Target, a DUF2794 domain-containing protein: MSQVLDLSQIRRGRGRVYFNRGELGQLLGLYFDRVAAGEWRDYAIDHSVGIAVFSVFRHSHDRPLYGIAKTVGAQGTEYSVYEGKHRLSRSRVLAEVLELFERKLTLVRD

Starting binder, a nanobody: QVQLQESGGGLVQAGGSLRLSCAASGSSISDLPVGWYRQAPGKQREFVAISFDTLIKYAGSVKGRFTISRDNAKNTVYLQMNSLEPEDTAVYYCNVLKDGKHYWGQGTQVTVSA

The target site combines a helical face, where Leu24, Leu28 and Phe32 lie between charged Arg21 and Asp33, with a strand running from Arg41 to Ile45. Numbering is sequential along each chain, not an antibody scheme.

All structures are computer models, and all outcomes are predicted from them rather than measured. Each candidate modifies the best design so far and is compared with it.

## Candidate 1

Binder Leu55 touches target Leu28 and Gly29; binder Ala59 has no steady partner. What is your call on leucine 55 to isoleucine with alanine 59 to valine: keep, cut or indifferent?

Prediction: Cut; binding worsens greatly. No reliable complex emerges, so contacts cannot explain why.

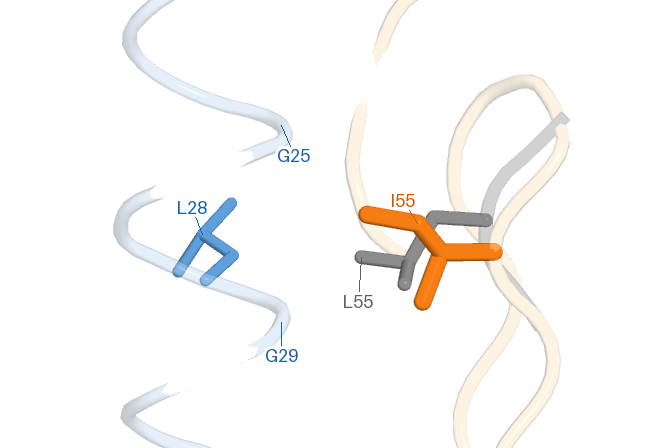
Leucine 55 (gray) to isoleucine (orange), beside target Gly25, Leu28 and Gly29 (blue). Dashes in these pictures mark polar contacts in a single prediction; the discussion ignores those that don't recur across predictions.

## Candidate 2

Binder Leu97 meets target Tyr43, and binder Gly100 grazes target Ile45 and His47. Does leucine 97 to tryptophan with glycine 100 to phenylalanine bind more tightly or more loosely?

Prediction: Far more loosely, with no convincing placement. Two added rings may crowd the strand.

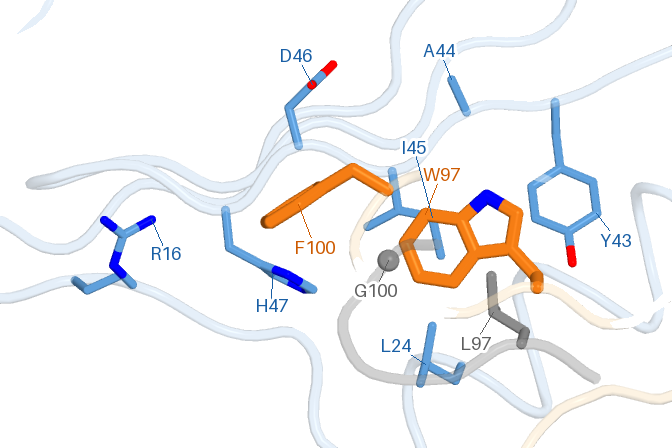
Leucine 97 to tryptophan and glycine 100 to phenylalanine, near target Tyr43, Ile45 and His47.

## Candidate 3

Binder Leu55 rests against target Leu28 and Gly29, while binder Asp99 brushes target His47. How does leucine 55 to isoleucine with aspartate 99 to glutamate fare?

Prediction: Much worse, and the docking is uncertain. Both Ile55 candidates lose, hinting that branching near the backbone fits poorly, though neither isolates it.

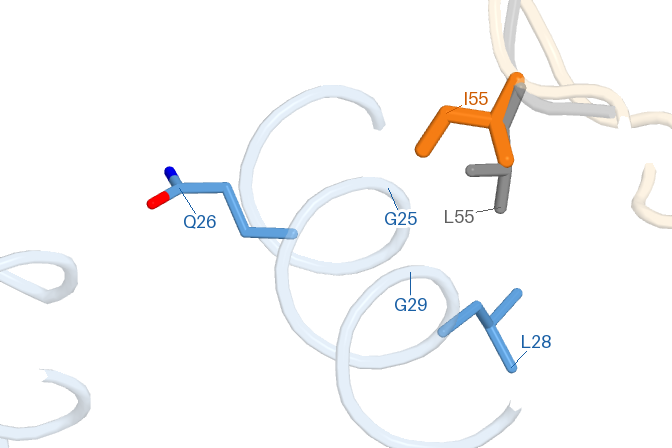
Leucine 55 to isoleucine, near target Leu28 and Gly29.

## Candidate 4

Binder Phe52 covers target Arg21, Leu24, Gly25 and Leu28; binder Gly100 skims target Ile45 and His47. Keep or cut phenylalanine 52 to tryptophan with glycine 100 to isoleucine?

Prediction: Cut; binding worsens. Trp52 retains those partners and Ile100 makes fuller contact, but binder Asp53 stops packing against target Arg21. The larger ring may displace its neighbor.

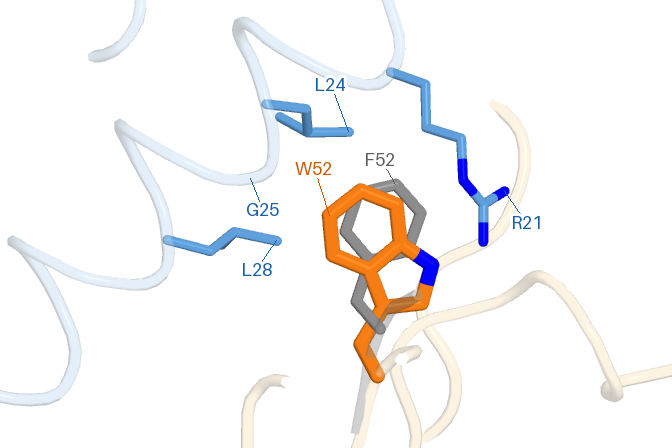
Phenylalanine 52 to tryptophan, near target Arg21, Leu24 and Leu28.

## Candidate 5

Binder Phe52 lies along the target helix from Arg21 to Leu28. Does phenylalanine 52 to serine tighten or loosen binding?

Prediction: It loosens greatly, leaving no dependable complex. Small, polar serine probably cannot cover this largely hydrophobic patch.

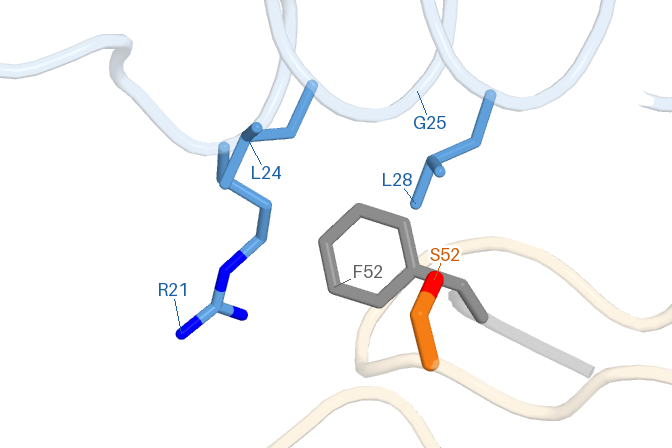
Phenylalanine 52 to serine, near target Leu24, Gly25 and Leu28.

## Candidate 6

Binder Phe52 covers that same patch, and binder Leu97 touches target Tyr43. How does phenylalanine 52 to tyrosine with leucine 97 to tyrosine fare?

Prediction: Better, and both carry forward. Tyr52 keeps the helix contacts. Tyr97 spans target Tyr43, Ala44 and Ile45, hydrogen bonding to the Ile45 backbone. Binder His102 gains hydrogen bonds to target Asp42 and the Tyr43 backbone. Fuller engagement of the strand plausibly helps, though neither substitution is tested alone.

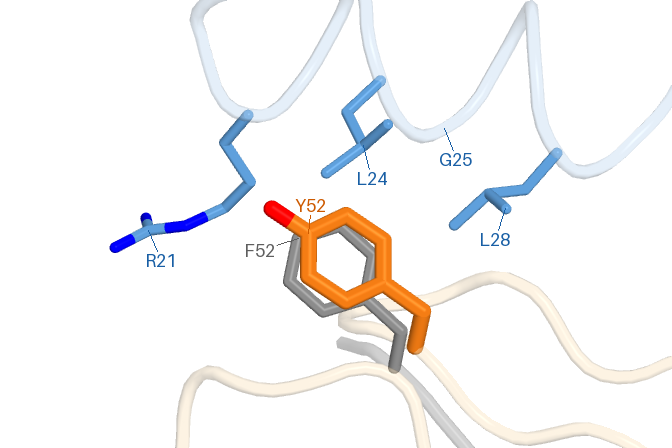
Phenylalanine 52 to tyrosine, near target Arg21, Leu24 and Leu28.

## Candidate 7

Binder Asp53 forms a salt bridge with target Arg21, while binder Tyr97 holds the strand. Keep or cut aspartate 53 to proline with tyrosine 97 to isoleucine?

Prediction: Cut; binding worsens sharply, with no trustworthy arrangement. Losing both a charge and a hydroxyl may be responsible.

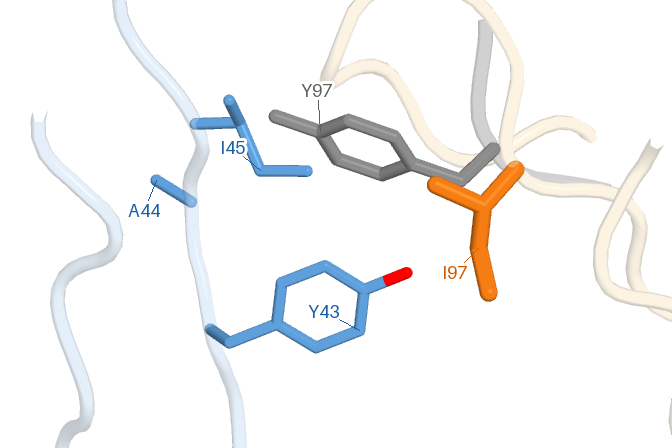
Tyrosine 97 to isoleucine, near target Tyr43, Ala44 and Ile45.

## Candidate 8

Binder Tyr97 reaches from target Tyr43 to Ile45. Does tyrosine 97 to isoleucine alone bind more tightly or more loosely than the best design so far?

Prediction: More loosely. Ile97 reaches only target Tyr43, and the hydrogen bonds from binder positions 97 and 102 disappear. Tyrosine's length and hydroxyl apparently support this network.

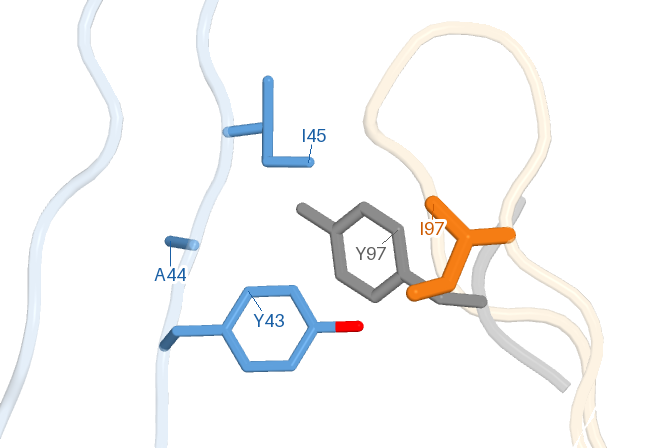
Tyrosine 97 to isoleucine, beside target Tyr43 through Ile45.

## Candidate 9

Binder Asp53 pairs with target Arg21; binder Gly100 scarcely reaches target Ile45. How does aspartate 53 to glutamate with glycine 100 to tyrosine fare?

Prediction: Far worse, without a credible complex. The charge survives, so the longer acid or a bulkier, less flexible loop could be at fault.

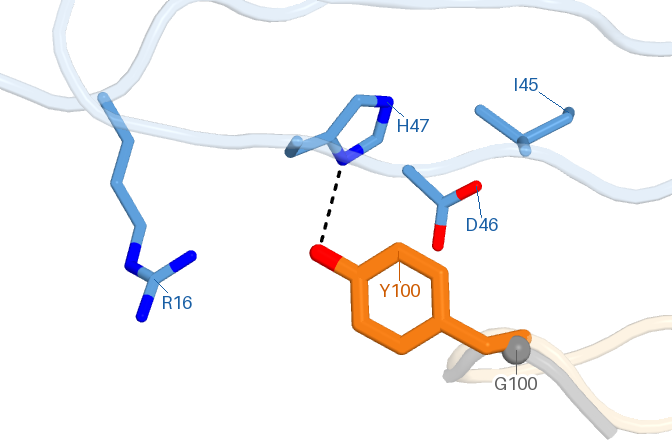
Glycine 100 to tyrosine, near target Ile45, Asp46 and His47.

## Candidate 10

Binder Ile50 sits against target Phe32. What is your call on isoleucine 50 to threonine: keep, cut or indifferent?

Prediction: Keep; binding improves, making this the best design so far. Thr50 touches the same ring, so contacts alone do not explain the gain. A smaller side chain may ease crowding.

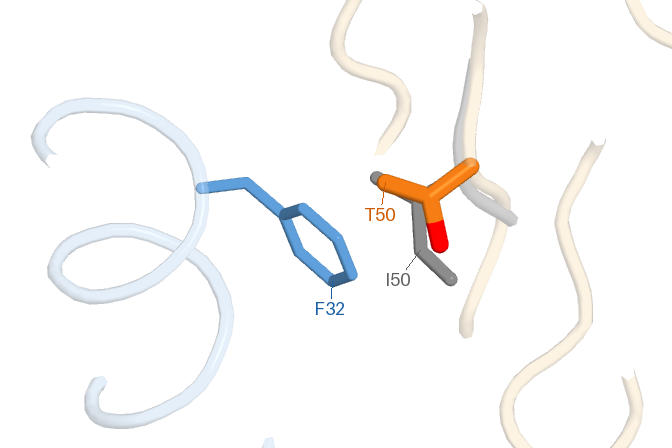
Isoleucine 50 to threonine, beside target Phe32.

## Candidate 11

Binder Thr50 meets target Phe32, and binder Leu55 meets target Leu28 and Gly29. Does threonine 50 to isoleucine with leucine 55 to histidine tighten or loosen binding?

Prediction: It loosens greatly, and placement becomes unreliable. One substitution reverses a gain, and polar histidine may suit the helix less than leucine does.

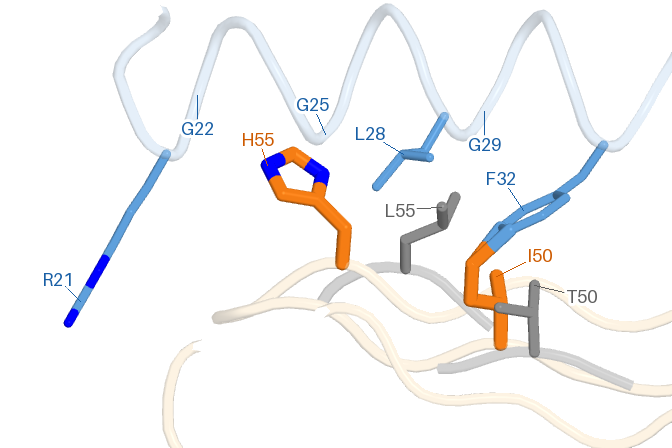
Threonine 50 to isoleucine and leucine 55 to histidine, near target Leu28, Gly29 and Phe32.

## Candidate 12

Binder Tyr97 hydrogen bonds to target Ile45, and binder His102 to target Asp42 and Tyr43. How does tyrosine 97 to arginine with histidine 102 to valine fare?

Prediction: Much worse. Arg97 forms a salt bridge with target Asp42 and hydrogen bonds with Tyr43 but leaves Ile45, while binder Val102 has no steady partner. The new charge pair seemingly cannot replace the old network.

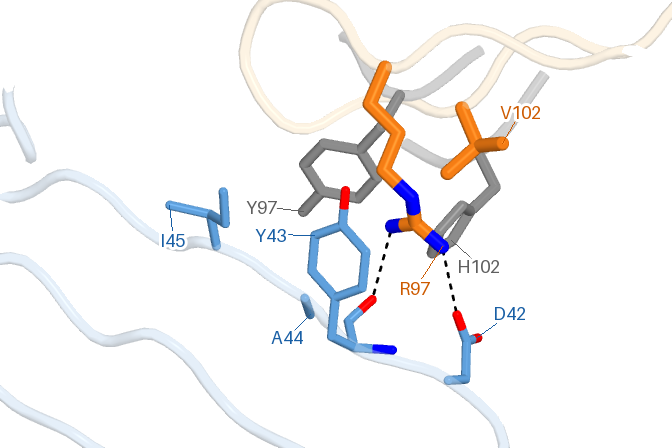
Tyrosine 97 to arginine and histidine 102 to valine, near target Asp42 through Ile45.

## Candidate 13

Binder Thr50 touches target Phe32; binder Ala59 makes no consistent contact. Keep or cut threonine 50 to alanine with alanine 59 to valine?

Prediction: Keep; binding improves, and both carry forward. Ala50 still meets target Phe32, and Val59 just grazes target Ala36. Less bulk at 50 may help again, but the credit cannot be divided.

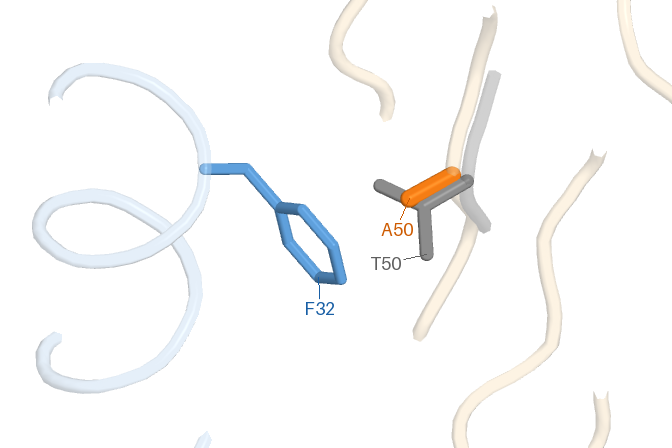
Threonine 50 to alanine, beside target Phe32.

## Candidate 14

Binder Lys57 lies across target Gly29 and Phe32 and forms a salt bridge with Asp33. Does lysine 57 to tyrosine bind more tightly or more loosely?

Prediction: Far more loosely. Tyr57 loses target Asp33, binder Leu55 shifts from target Leu28 and Gly29 to Gly25, and binder Tyr52 leaves target Arg21. Lost charge and added bulk probably both matter.

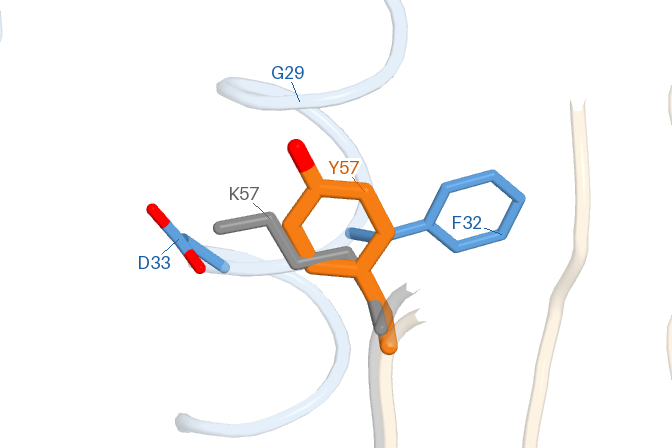
Lysine 57 to tyrosine, near target Gly29, Phe32 and Asp33.

## Candidate 15

Binder Tyr97 still spans target Tyr43 to Ile45. How does tyrosine 97 to isoleucine fare now that the binder carries Ala50 and Val59?

Prediction: Far worse. Ile97 again touches only target Tyr43, suggesting that tyrosine's reach and backbone hydrogen bond remain important.

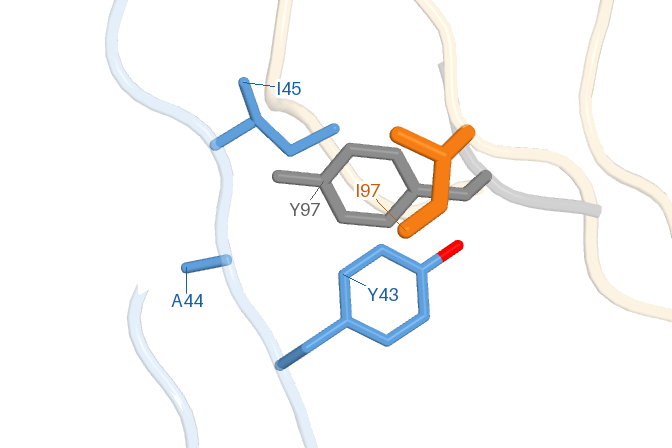
Tyrosine 97 to isoleucine, alongside target Tyr43, Ala44 and Ile45.

## Candidate 16

Binder Lys57 pairs with target Asp33, and binder Val59 brushes target Ala36. Keep or cut lysine 57 to isoleucine with valine 59 to glutamine?

Prediction: Cut; binding worsens. Gln59 settles against target Ala36, and Ile57 retains target Gly29 and Phe32, but the missing salt bridge likely outweighs this packing.

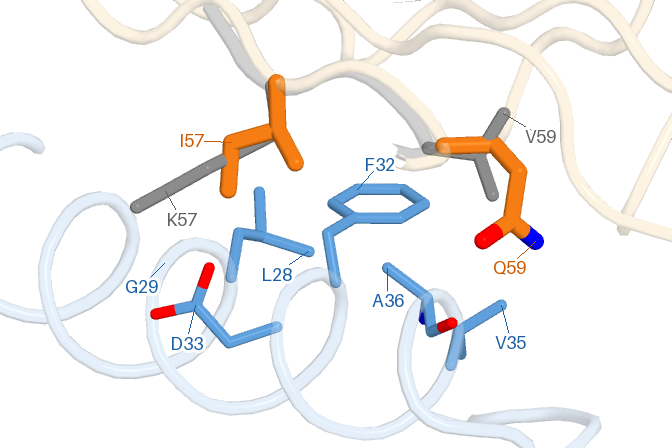
Lysine 57 to isoleucine and valine 59 to glutamine, near target Phe32, Asp33 and Ala36.

## Candidate 17

Binder Tyr52 covers the target helix from Arg21 to Leu28, and binder Tyr97 the strand. Does tyrosine 52 to phenylalanine with tyrosine 97 to valine tighten or loosen binding?

Prediction: It loosens greatly. Phe52 loses target Arg21, Val97 reaches only target Tyr43, and binder Phe47 leaves target Phe32. Valine probably shares isoleucine's shortcomings, although position 52 may contribute.

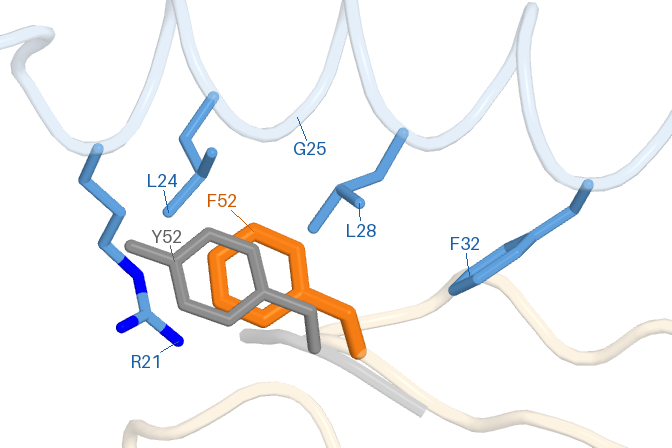
Tyrosine 52 to phenylalanine, near target Arg21, Leu24 and Leu28.

## Candidate 18

Binder Pro33 touches target Leu28, within the patch under binder Tyr52. How does proline 33 to lysine with tyrosine 52 to phenylalanine fare?

Prediction: Much worse, with no reliable docking. Earlier designs dock with Phe52, so suspicion falls on placing lysine's charge against a hydrophobic surface.

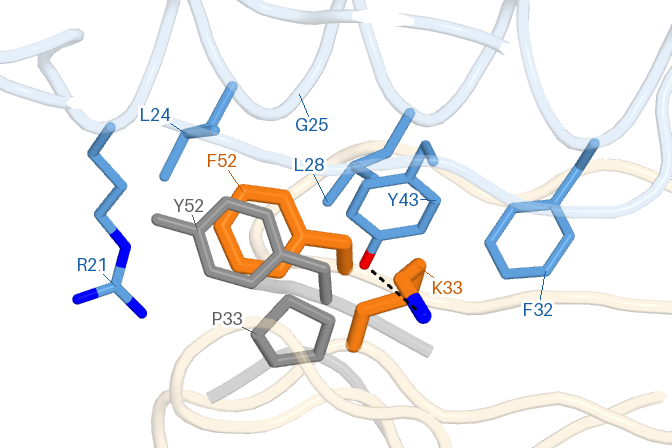
Proline 33 to lysine and tyrosine 52 to phenylalanine, near target Leu24, Leu28 and Tyr43.

## What the target wants

The best design overall: QVQLQESGGGLVQAGGSLRLSCAASGSSISDLPVGWYRQAPGKQREFVAASYDTLIKYVGSVKGRFTISRDNAKNTVYLQMNSLEPEDTAVYYCNVYKDGKHYWGQGTQVTVSA

It carries isoleucine 50 to alanine, phenylalanine 52 to tyrosine, alanine 59 to valine and leucine 97 to tyrosine, and is predicted to bind far better than the start.

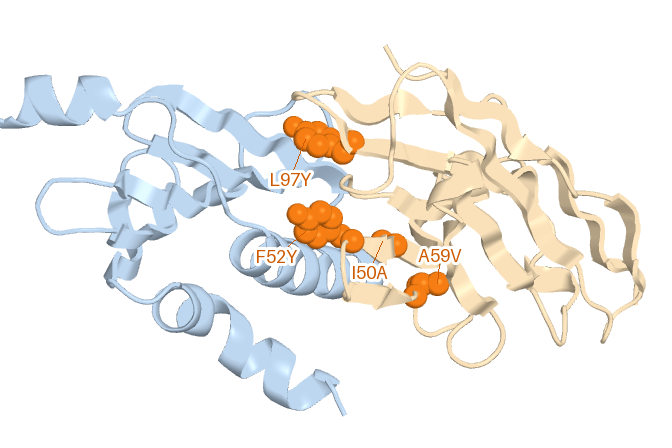
The final complex, with the target pale blue, the binder pale orange and changed side chains as orange spheres.

Along the target strand, the predictions favor binder Tyr97 and His102 in CDR3, rings that both pack and hydrogen bond to the backbone. Against the helix, they favor a CDR2 with a small residue at 50, a tyrosine-sized aromatic at 52 and leucine at 55, supported by binder Pro33 and Phe47. Complementary charges flank this core: binder Asp31 and Asp53 pair with target Arg21, and binder Lys57 with target Asp33.

The predictions disfavor serine at binder position 52, short aliphatic side chains at 97 and losing the positive charge at 57. Replacing binder Leu55 or enlarging Gly100 also looks unfavorable, though that evidence comes only from paired substitutions.